Biochemist: The target is a YkgJ family cysteine cluster protein from an Armatimonadota bacterium, and its site poses a mixed problem. Greasy residues (M43, L81, W83, V89, F115, W120, M139, V140) sit among charged ones (R44, D50, R147, E169). A binder must cover the first group without leaving the second unpaired. The binder here is a 66-residue helical miniprotein.
Target sequence: MPDRWWNGAGDRPAGEAETYARLEAAVRDRDMRACDGCTRCAMRCVDGIDLSYPEFARLVRAAMAMPAPERARVLGQDKVLHWGEGAVVALCPFLDRDTDRCAIYPVRPLICRLFGYAPWLPCPTGKQNDSIEGAVEIMVEYASLERHPLRAWLRRYGLQLPGLSDDIE
Starting binder: MKKSIEKYKEKLLEILEKYNIKLSDESIEEFIKEFAKKGEPAEKLLEELMRIHLKSFIIEKIILKQ

In silico complex, binder last:
Amino acid sequence: MPDRWWNGAGDRPAGEAETYARLEAAVRDRDMRACDGCTRCAMRCVDGIDLSYPEFARLVRAAMAMPAPERARVLGQDKVLHWGEGAVVALCPFLDRDTDRCAIYPVRPLICRLFGYAPWLPCPTGKQNDSIEGAVEIMVEYASLERHPLRAWLRRYGLQLPGLSDDIE
Amino acid sequence: MKKSIEKYKEKLLEILEKYNIKLSDESIEEFIKEFAKKGEPAEKLLEELMRIHLKSFIIEKIILKQ
Repeated sequence: MPDRWWNGAGDRPAGEAETYARLEAAVRDRDMRACDGCTRCAMRCVDGIDLSYPEFARLVRAAMAMPAPERARVLGQDKVLHWGEGAVVALCPFLDRDTDRCAIYPVRPLICRLFGYAPWLPCPTGKQNDSIEGAVEIMVEYASLERHPLRAWLRRYGLQLPGLSDDIE
Repeated sequence: MKKSIEKYKEKLLEILEKYNIKLSDESIEEFIKEFAKKGEPAEKLLEELMRIHLKSFIIEKIILKQ
């Protein structure tokens, strides 16, 4: 994917990347050993979460760095869950349903990384339910960033991600 | 505070209408009760977090419970 037309660094607010880098660094070093091998957040991997621009950029870059057959396998999996008559809910396109883990785990958006560490994002198992100091302040500052769902960012920059399904919600 | 519960119910109903989601009154009450326990997110994140938890609620309490 050419970086020139989708790399909006020239049109992004000053300080956006630095703000995100600081917020990401604040959660990077938390102890993740309780999450080793755990799949219990899989059903929290829902489609349509909002991403800041740095998260969008990292996500797309990681997706395009996947081997093409692996990307096609994961994105091609059925993420649509049916309930009631005609009602659906969609899981995240990057949830690998063969493993119940995120296919882009190292570059997960901030929200996904805060499960177990922020009061409004509890770990579903209770094993990781230690709010980090500053979690509220992290989320307040994250809220100051412009955020959109993945497909909305793609439309804004005229980009397509090979294998990504249309938004069914 | 009862004001928070009313705010969350109003936002949930907006989301349900926007995304054409039909929930029973019982499910609406249960969701709001559980959502209120999670703490108070920043106003700018309220809709986003509610959508995440709503989808998780539907999956865990409706789909998988069946």
How does that binder meet the site?

Structural biologist: Its loop residues I21 and L23 lie on target W83, as do I58, I62 and I63 of the long helix 4. I59 fills the space around target M43, L81 and V89. K38 and P41 lie against target W120. For charge, E60 pairs with target R44, E48 with R147 and K55 with E169. Everything we discuss is computed: a structure prediction model, not a laboratory assay, supplies both the poses and the verdicts.

Biochemist: Start in helix 4, with I to T at position 52 and E to R at position 60. What happens?

Structural biologist: The double mutant is predicted to be strongly damaging, so the template stays as it is. In the template, I52 rests on target V46 and I49, and E60 forms a salt bridge with target R44. The model can't settle on a docked arrangement for the mutant, so there are no new contacts to compare. A likely factor is R60, which would set positive charge against positive R44, but T52 changes too and the blame can't be divided.

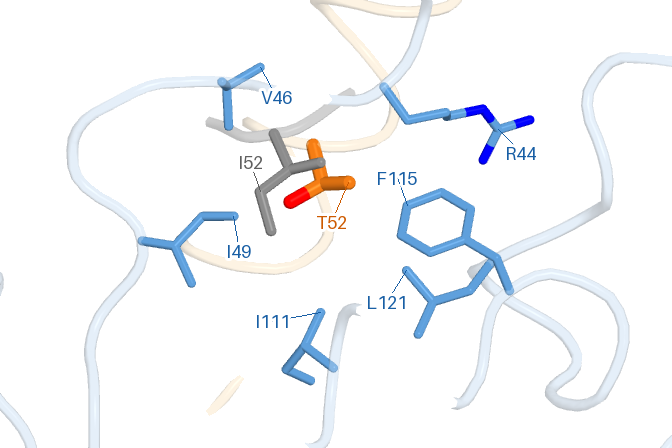
Close-up of I to T at position 52, with the old side chain gray, the new one orange and target residues including V46, I49 and F115 blue. Here and below, any dashes link polar atoms that lie close in one sampled model; the description keeps to bonds found in a majority of the models.

Biochemist: Next, three edits: L to F at position 23 in the loop, then E to R at 48 and K to F at 55, both in helix 4.

Structural biologist: Predicted affinity falls sharply, and the template is kept. L23 covers target W83. E48 hydrogen-bonds to the backbone of target D50 and pairs with R147, while K55 pairs with E169 and hydrogen-bonds to the backbone of D47. Again no reliable docked arrangement emerges. R48 would bring like charge towards R147, and F55 can't pair with E169; either could contribute, as could F23.

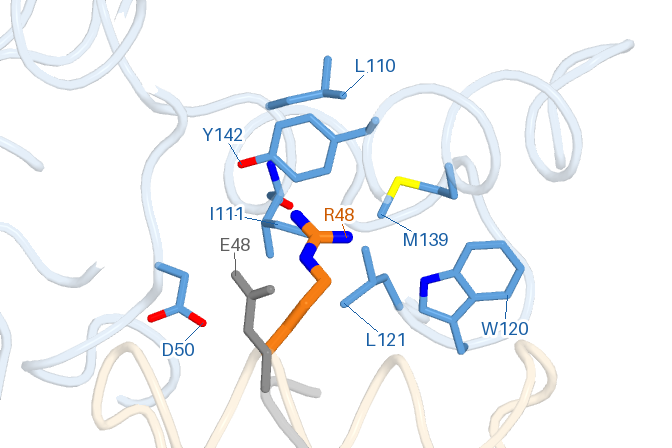
Close-up of E to R at position 48, laid onto the earlier design's pose, with target residues including D50, W120 and M139.

Biochemist: Now two neighbours in helix 4: I to W at position 59 and E to Q at position 60.

Structural biologist: The predicted effect is negative, and the template stands. W59 still reaches target M43 and L81 and adds A42, L91 and L95, but gives up V89. Q60 rests on M43 and no longer has a salt bridge with R44. Meanwhile, binder I21 and I63 both lose target W83. Perhaps the larger tryptophan displaces its neighbours, though the lost charge pair at 60 may matter as much.

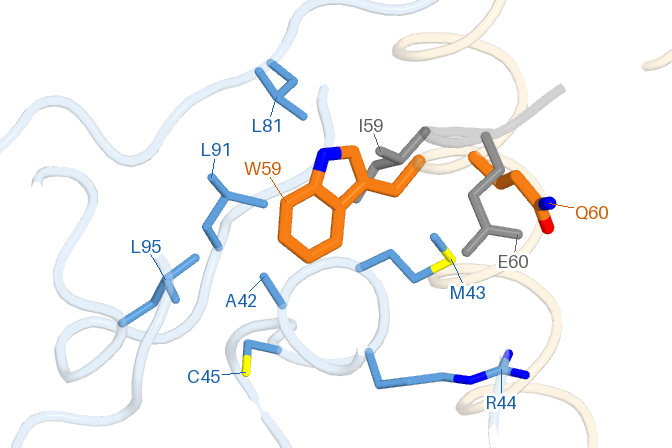
Close-up of I to W at position 59 and E to Q at position 60, with target residues including M43, R44, L81 and L91.

Biochemist: What about S to L at position 56, together with E to I at position 60?

Structural biologist: This mutant is predicted to bind more weakly, so neither edit is kept. S56 makes only slight contact with the target, whereas L56 lies against R44, V46 and F115. I60, however, finds no stable partner on the target, and E60's salt bridge with R44 is gone. An uncharged side chain can't replace that pairing, which may outweigh what L56 adds.

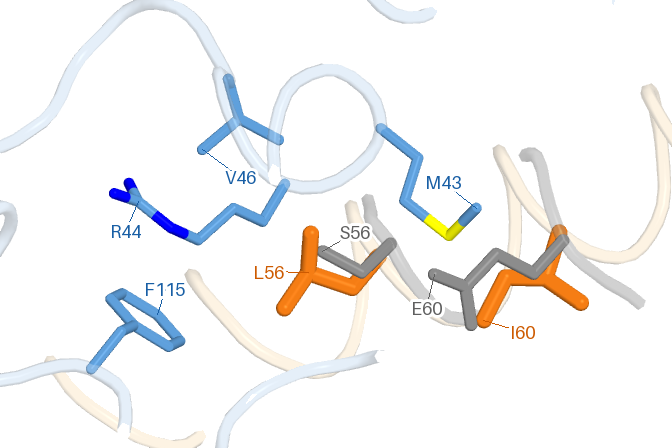
Close-up of S to L at position 56 and E to I at position 60, with target residues M43, R44, V46 and F115.

Biochemist: Consider two conservative edits: E to D at position 48 and I to L at position 59.

Structural biologist: They are predicted to be tolerated, with essentially no change, and the template is left alone. D48 keeps its hydrogen bond to the backbone of target D50 but loses the salt bridge with R147, as its shorter side chain might suggest. L59 holds M43, gains W83 and drops L81 and V89. Binder I21 and L23 let go of W83, while R51 gains a hydrogen bond to the backbone of D47. Gains and losses seem to offset each other.

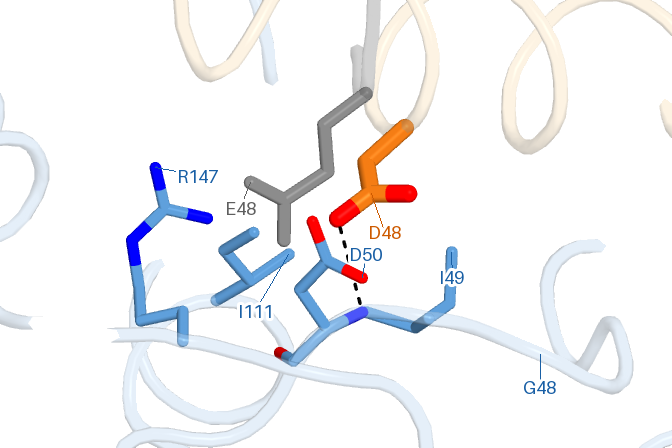
Close-up of E to D at position 48, with target residues including I49, D50 and R147.

Biochemist: Move to the W120 side: K to Y at position 38 in helix 2 and A to P at position 42 in helix 3.

Structural biologist: The pair is predicted to be advantageous, and both edits enter the template. K38 already touches target W120; Y38 covers P119, W120 and P122, and the backbone hydrogen bond to W120 remains. P42 keeps A42's contact with target V140 and adds W120. Aromatic and nonpolar surface probably suits this patch, but the two contributions aren't separated.

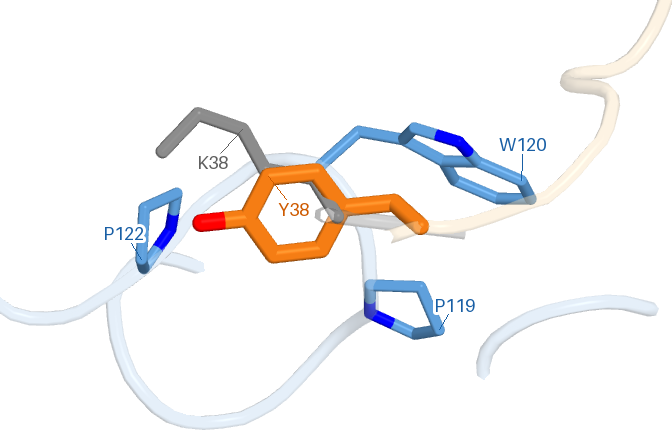
Close-up of K to Y at position 38, with target residues P119, W120 and P122.

Biochemist: With Y38 and P42 in place, try K to P at position 22 in the loop and S to I at position 56 in helix 4.

Structural biologist: Predicted affinity rises again, and the template now takes on P22 and I56. K22 hardly meets target W83, while P22 lies against both W83 and A87. S56 touches only R44; I56 touches R44 and F115. Both edits swap a polar side chain for a nonpolar one beside greasy target surface, a plausible reason for the gain, though its split between them is unknown.

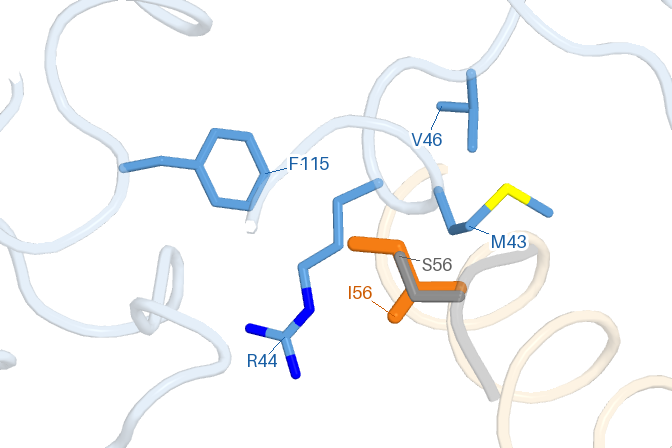
Close-up of S to I at position 56, with target residues M43, R44, V46 and F115.

Biochemist: Can helix 4 do without two of its charges? The edits are E to V at position 48 and K to L at position 55.

Structural biologist: By prediction it can: the mutant scores level with the template, which therefore doesn't change. V48 gives up the salt bridge with target R147 and the contact with D50, keeping only I49. L55 loses the hydrogen bond to the backbone of D47 but spreads over M43, R44, C45, V46, V89 and L91. That wider nonpolar contact may compensate for the lost polar ones.

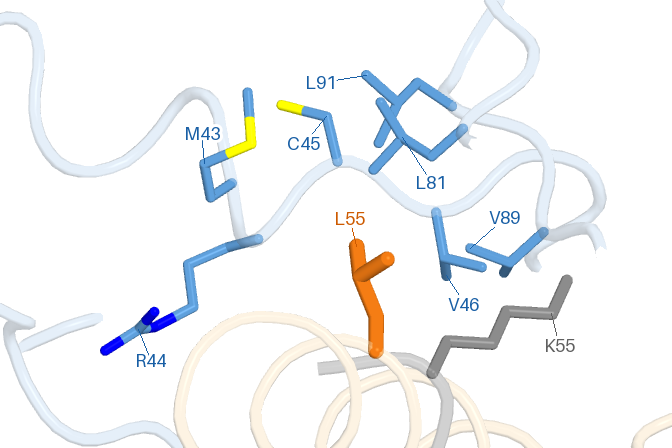
Close-up of K to L at position 55, with target residues including M43, V46, V89 and L91.

Biochemist: Two tyrosines next: E to Y at position 40 in helix 3 and I to Y at position 58 in helix 4.

Structural biologist: The predicted effect is strongly negative, and both are dropped. Position 40 makes only marginal contact with target W120 before and after. Y58 stays on W83 but trades V89 for A87, while binder I21, P22 and L23 all come away from W83. The bulkier, more polar tyrosine at 58 may crowd out the loop, though E40Y can't be ruled out as a cause.

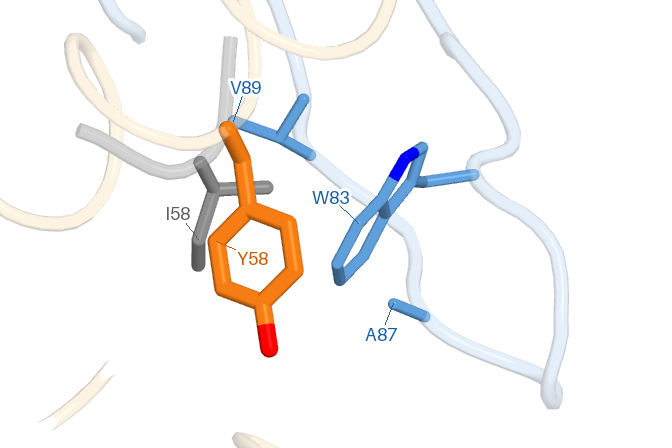
Close-up of I to Y at position 58, with target residues W83, A87 and V89.

Biochemist: Three edits now: P back to A at position 42, H to F at position 53 and I to K at position 63.

Structural biologist: This mutant is predicted to be damaging, so the template keeps P42, H53 and I63. A42 loses target W120 and barely meets V140. F53 still covers W120 and P122 but can't make histidine's hydrogen bond to the W120 backbone. K63 leaves L81 and W83 for M43. Placing a charged lysine where isoleucine met greasy surface is one likely cost among three changes.

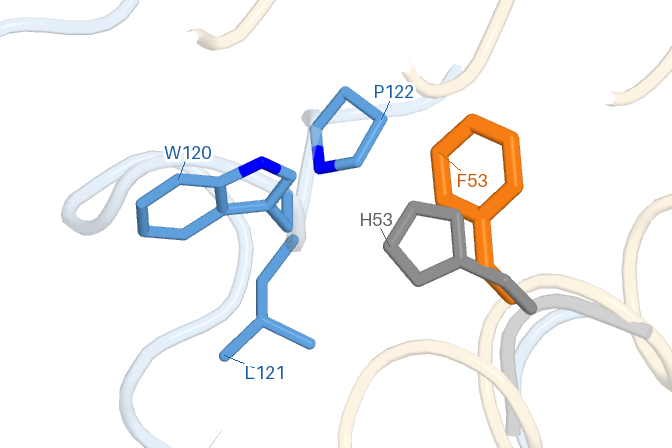
Close-up of H to F at position 53, with target residues W120, L121 and P122.

Biochemist: And lysine at two positions already edited: P to K at 22 and Y to K at 38?

Structural biologist: There is no real predicted change, and the template retains P22 and Y38. K22 falls back to a faint touch on target W83. K38 still lies over W120 and P122, although the backbone hydrogen bond to W120 disappears. Lysine's long carbon chain may cover this surface well enough. In this background, then, P22 and Y38 together aren't essential.

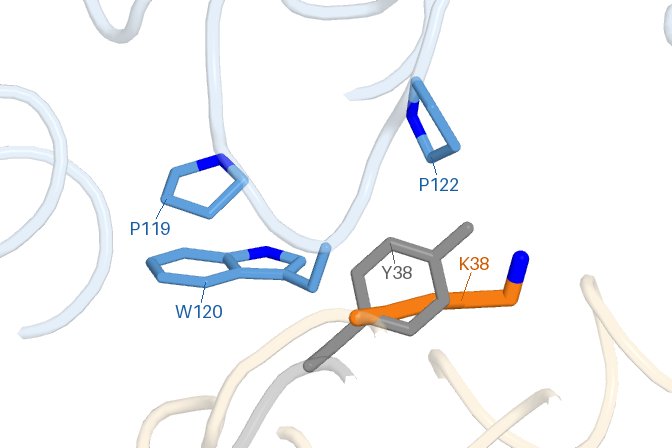
Close-up of Y to K at position 38, with target residues P119, W120 and P122.

Biochemist: Back to helix 4, with H to W at position 53 and I to D at position 56.

Structural biologist: The mutant is predicted to bind much more weakly and is set aside. W53 retains every listed contact: the hydrogen bond to the W120 backbone, W120 itself and P122. D56 gains a salt bridge with target R44 but loses F115. Charge beside that aromatic ring may be unfavourable, yet these contacts alone don't account for so large a drop.

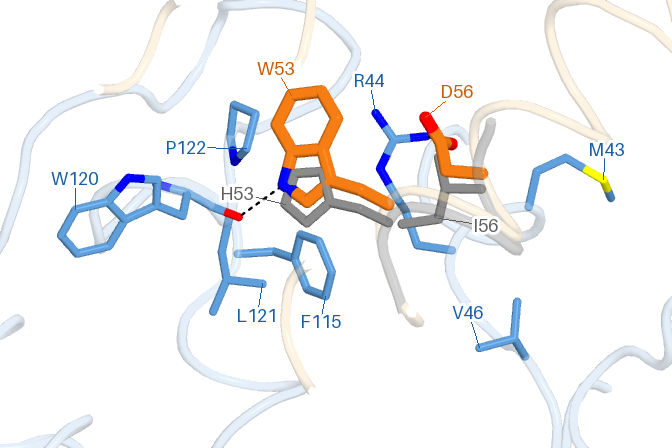
Close-up of H to W at position 53 and I to D at position 56, with target residues including R44, F115, W120 and P122.

Biochemist: Next, Y to M at position 38, P to A at position 42 and K to I at position 44 in helix 3.

Structural biologist: The trio is predicted to be advantageous, and the template now carries M38, A42 and I44. Some contacts shrink: M38 keeps target W120 but loses P122 and the backbone hydrogen bond, and A42 only grazes W120. I44, however, swaps A143 for M139 and V140, while binder P41 gains V136 and L45 gains Y142. Nonpolar I44 seems to suit that greasy helix, though no mutant tests it alone.

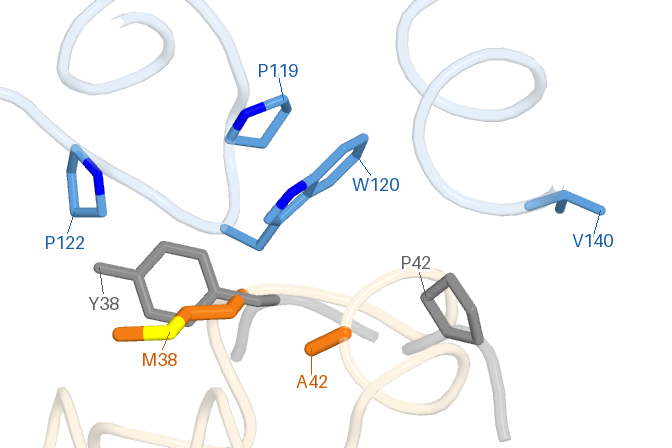
Close-up of Y to M at position 38 and P to A at position 42, with target residues P119, W120, P122 and V140.

Biochemist: On that template, what do L to V at position 23 and I to W at position 59 do?

Structural biologist: Together they are predicted to be severely damaging, so L23 and I59 remain. V23 has only a weak hold on target W83. W59 gains A42, V46 and L91 on the target but loses V89. Binder P22 and I63 also lose W83, and I63 loses L81. As a possible reason, V23 is too small and W59 too large for the places they take.

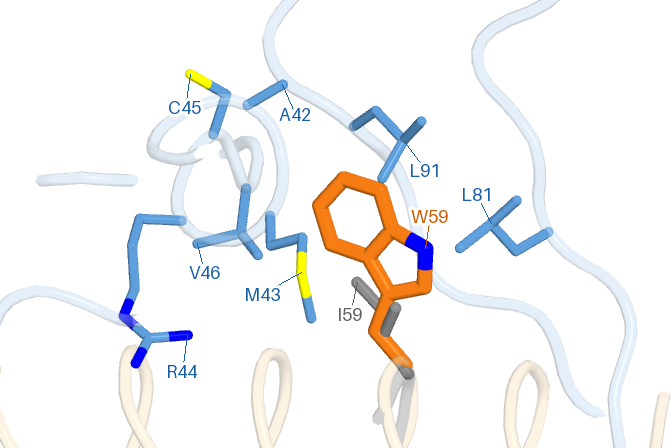
Close-up of I to W at position 59, with target residues including M43, V46, L81 and L91.

Biochemist: Then M to L at position 38, I to L at position 52 and I to S at position 59.

Structural biologist: Predicted affinity falls, and none of the three is adopted. L38 keeps W120 and adds P122. L52 makes only light contact with several target residues, I49 and F115 among them. S59 gains a hydrogen bond to the M43 backbone but abandons L81 and V89, and binder I21, P22 and L23 all lose W83. Small, polar serine is a poor match for a greasy pocket, which may be part of the answer.

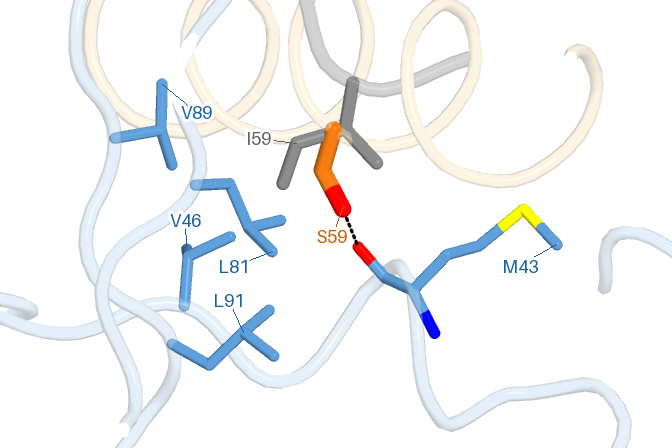
Close-up of I to S at position 59, with target residues including M43, L81 and V89.

Biochemist: Remove two negative charges: E to A at position 48 and E to L at position 60.

Structural biologist: This is predicted to be heavily damaging, and both glutamates stay. In the template they form salt bridges, E48 with target R147 and E60 with R44. The mutant yields no trustworthy docked arrangement, so its contacts can't be read. Losing both charge pairs at once is a reasonable suspect.

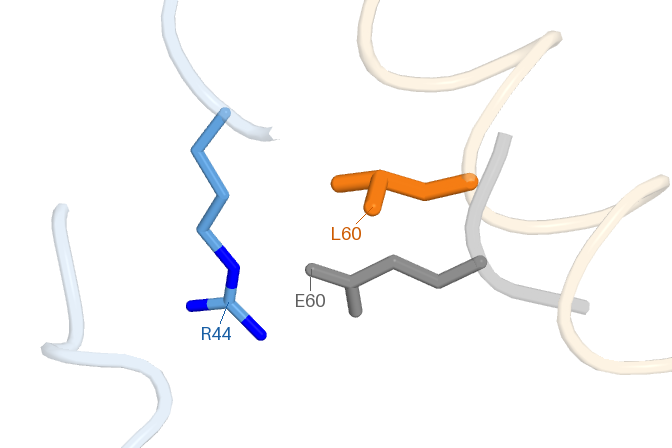
Close-up of E to L at position 60, laid onto the earlier design's pose, with target residue R44.

Biochemist: Try I to V at position 44, E to K at position 60 and I to V at position 63.

Structural biologist: The predicted effect is strongly negative; the template is unchanged. V44 trades target M139 and V140 for A143. K60 loses the salt bridge with R44 and rests on M43. V63 has no lasting contact, where I63 covers L81 and W83. Putting positive K60 near R44 probably hurts, but the two shortened side chains may also contribute.

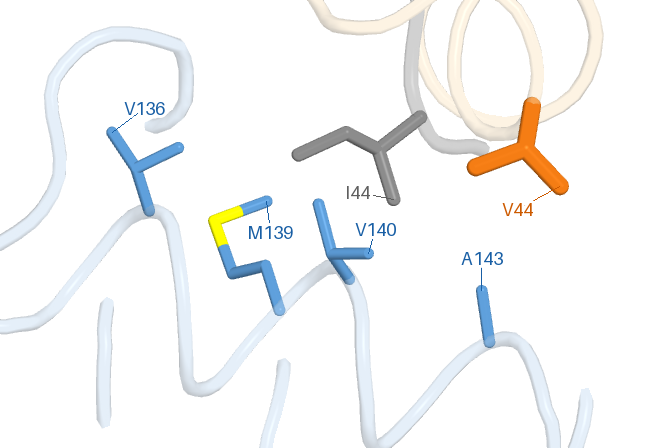
Close-up of I to V at position 44, with target residues V136, M139, V140 and A143.

Biochemist: Now larger side chains: A to M at position 42 and I to F at position 52.

Structural biologist: The mutant is predicted to bind more weakly, so A42 and I52 are retained. M42 reaches target V140, and F52 holds I49 while adding V46, F115 and L121. Elsewhere, binder P41 loses V136, I44 loses M139 and L45 loses Y142. The added bulk may disturb helix 3's fit, but the contacts don't settle it.

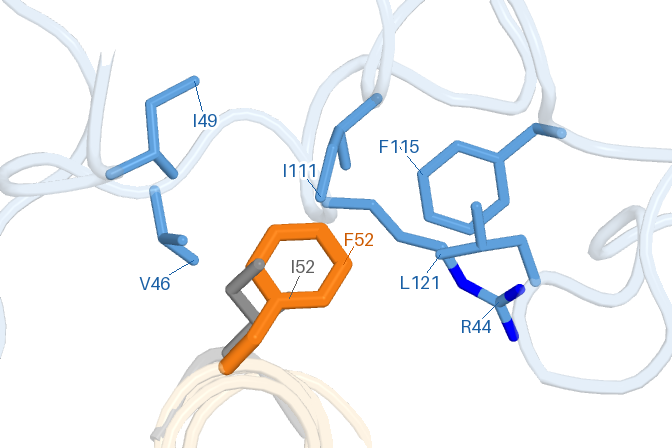
Close-up of I to F at position 52, with target residues including V46, I49, F115 and L121.

Biochemist: And E to S at position 48 with E to W at position 60?

Structural biologist: That pair is predicted to be damaging and isn't carried forward. S48 hydrogen-bonds to target D50 but loses the salt bridge with R147. W60 finds no settled contact, and the salt bridge with R44 goes too. Neither uncharged side chain can replace a glutamate's charge, a plausible cause.

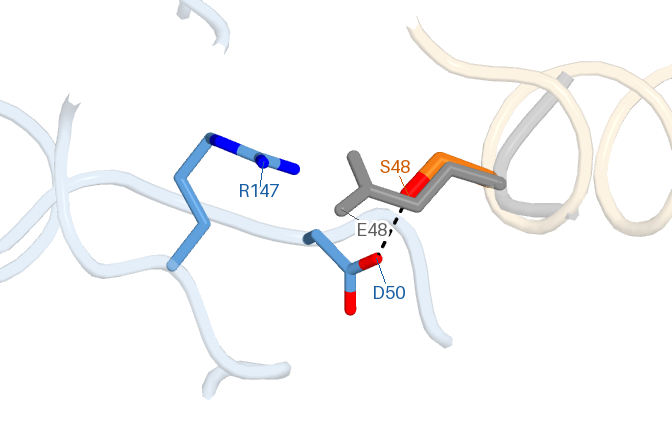
Close-up of E to S at position 48, with target residues D50 and R147.

Biochemist: Which design is best overall, and what does this target want?

Structural biologist: The best is the template with P22, M38, I44 and I56, alanine having returned at 42. It is predicted to be far better than the starting binder.
Best design: MKKSIEKYKEKLLEILEKYNIPLSDESIEEFIKEFAKMGEPAEILLEELMRIHLKIFIIEKIILKQ

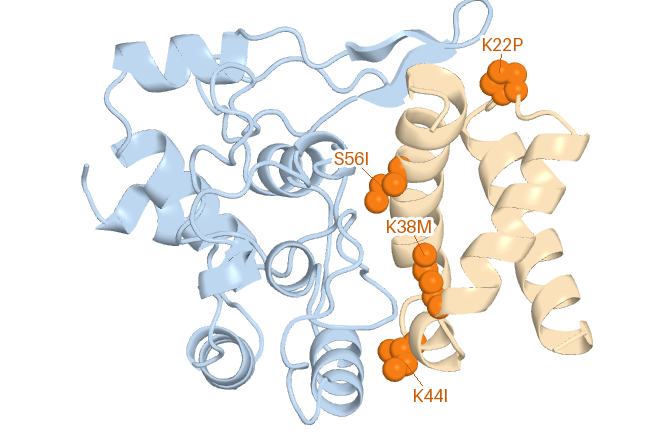
The whole final complex, with the target pale blue, the binder pale orange and the side chains that differ from the start shown as orange spheres.

Structural biologist: The predictions favor a nonpolar face over target W83, built from I21, P22, L23, I58, I62 and I63. P22 is helpful rather than essential, since lysine is tolerated there alongside K38. Position 59 wants a mid-sized aliphatic: leucine is tolerated, while tryptophan and serine appear only in losing mutants. I52 also looks best left alone, as T, L and F all occur in losing combinations.

Biochemist: And the charges?

Structural biologist: Keep E60 opposite target R44. All six replacements, R, Q, I, L, K and W, appear in weaker predicted mutants, though always with another edit. E48 is more forgiving: D and V are tolerated in their pairs, while R, A and S fall in losing ones. K55 can become leucine alongside V48, but the mutant with F55 fails.

Biochemist: What about the W120 side and position 56?

Structural biologist: Position 38 accepts K, Y or M over target W120, so coverage seems to matter more than one exact side chain. Isoleucine at 44 suits M139 and V140, and H53 is worth keeping, since both F and W there come in losing mutants. At 56, isoleucine beside F115 is favored and aspartate looks risky. Avoid positive charge facing R44, polar groups in the greasy pockets and bulk that pulls the loop off W83. Because every mutant combines edits, these are leads for single-edit tests, not proven rules.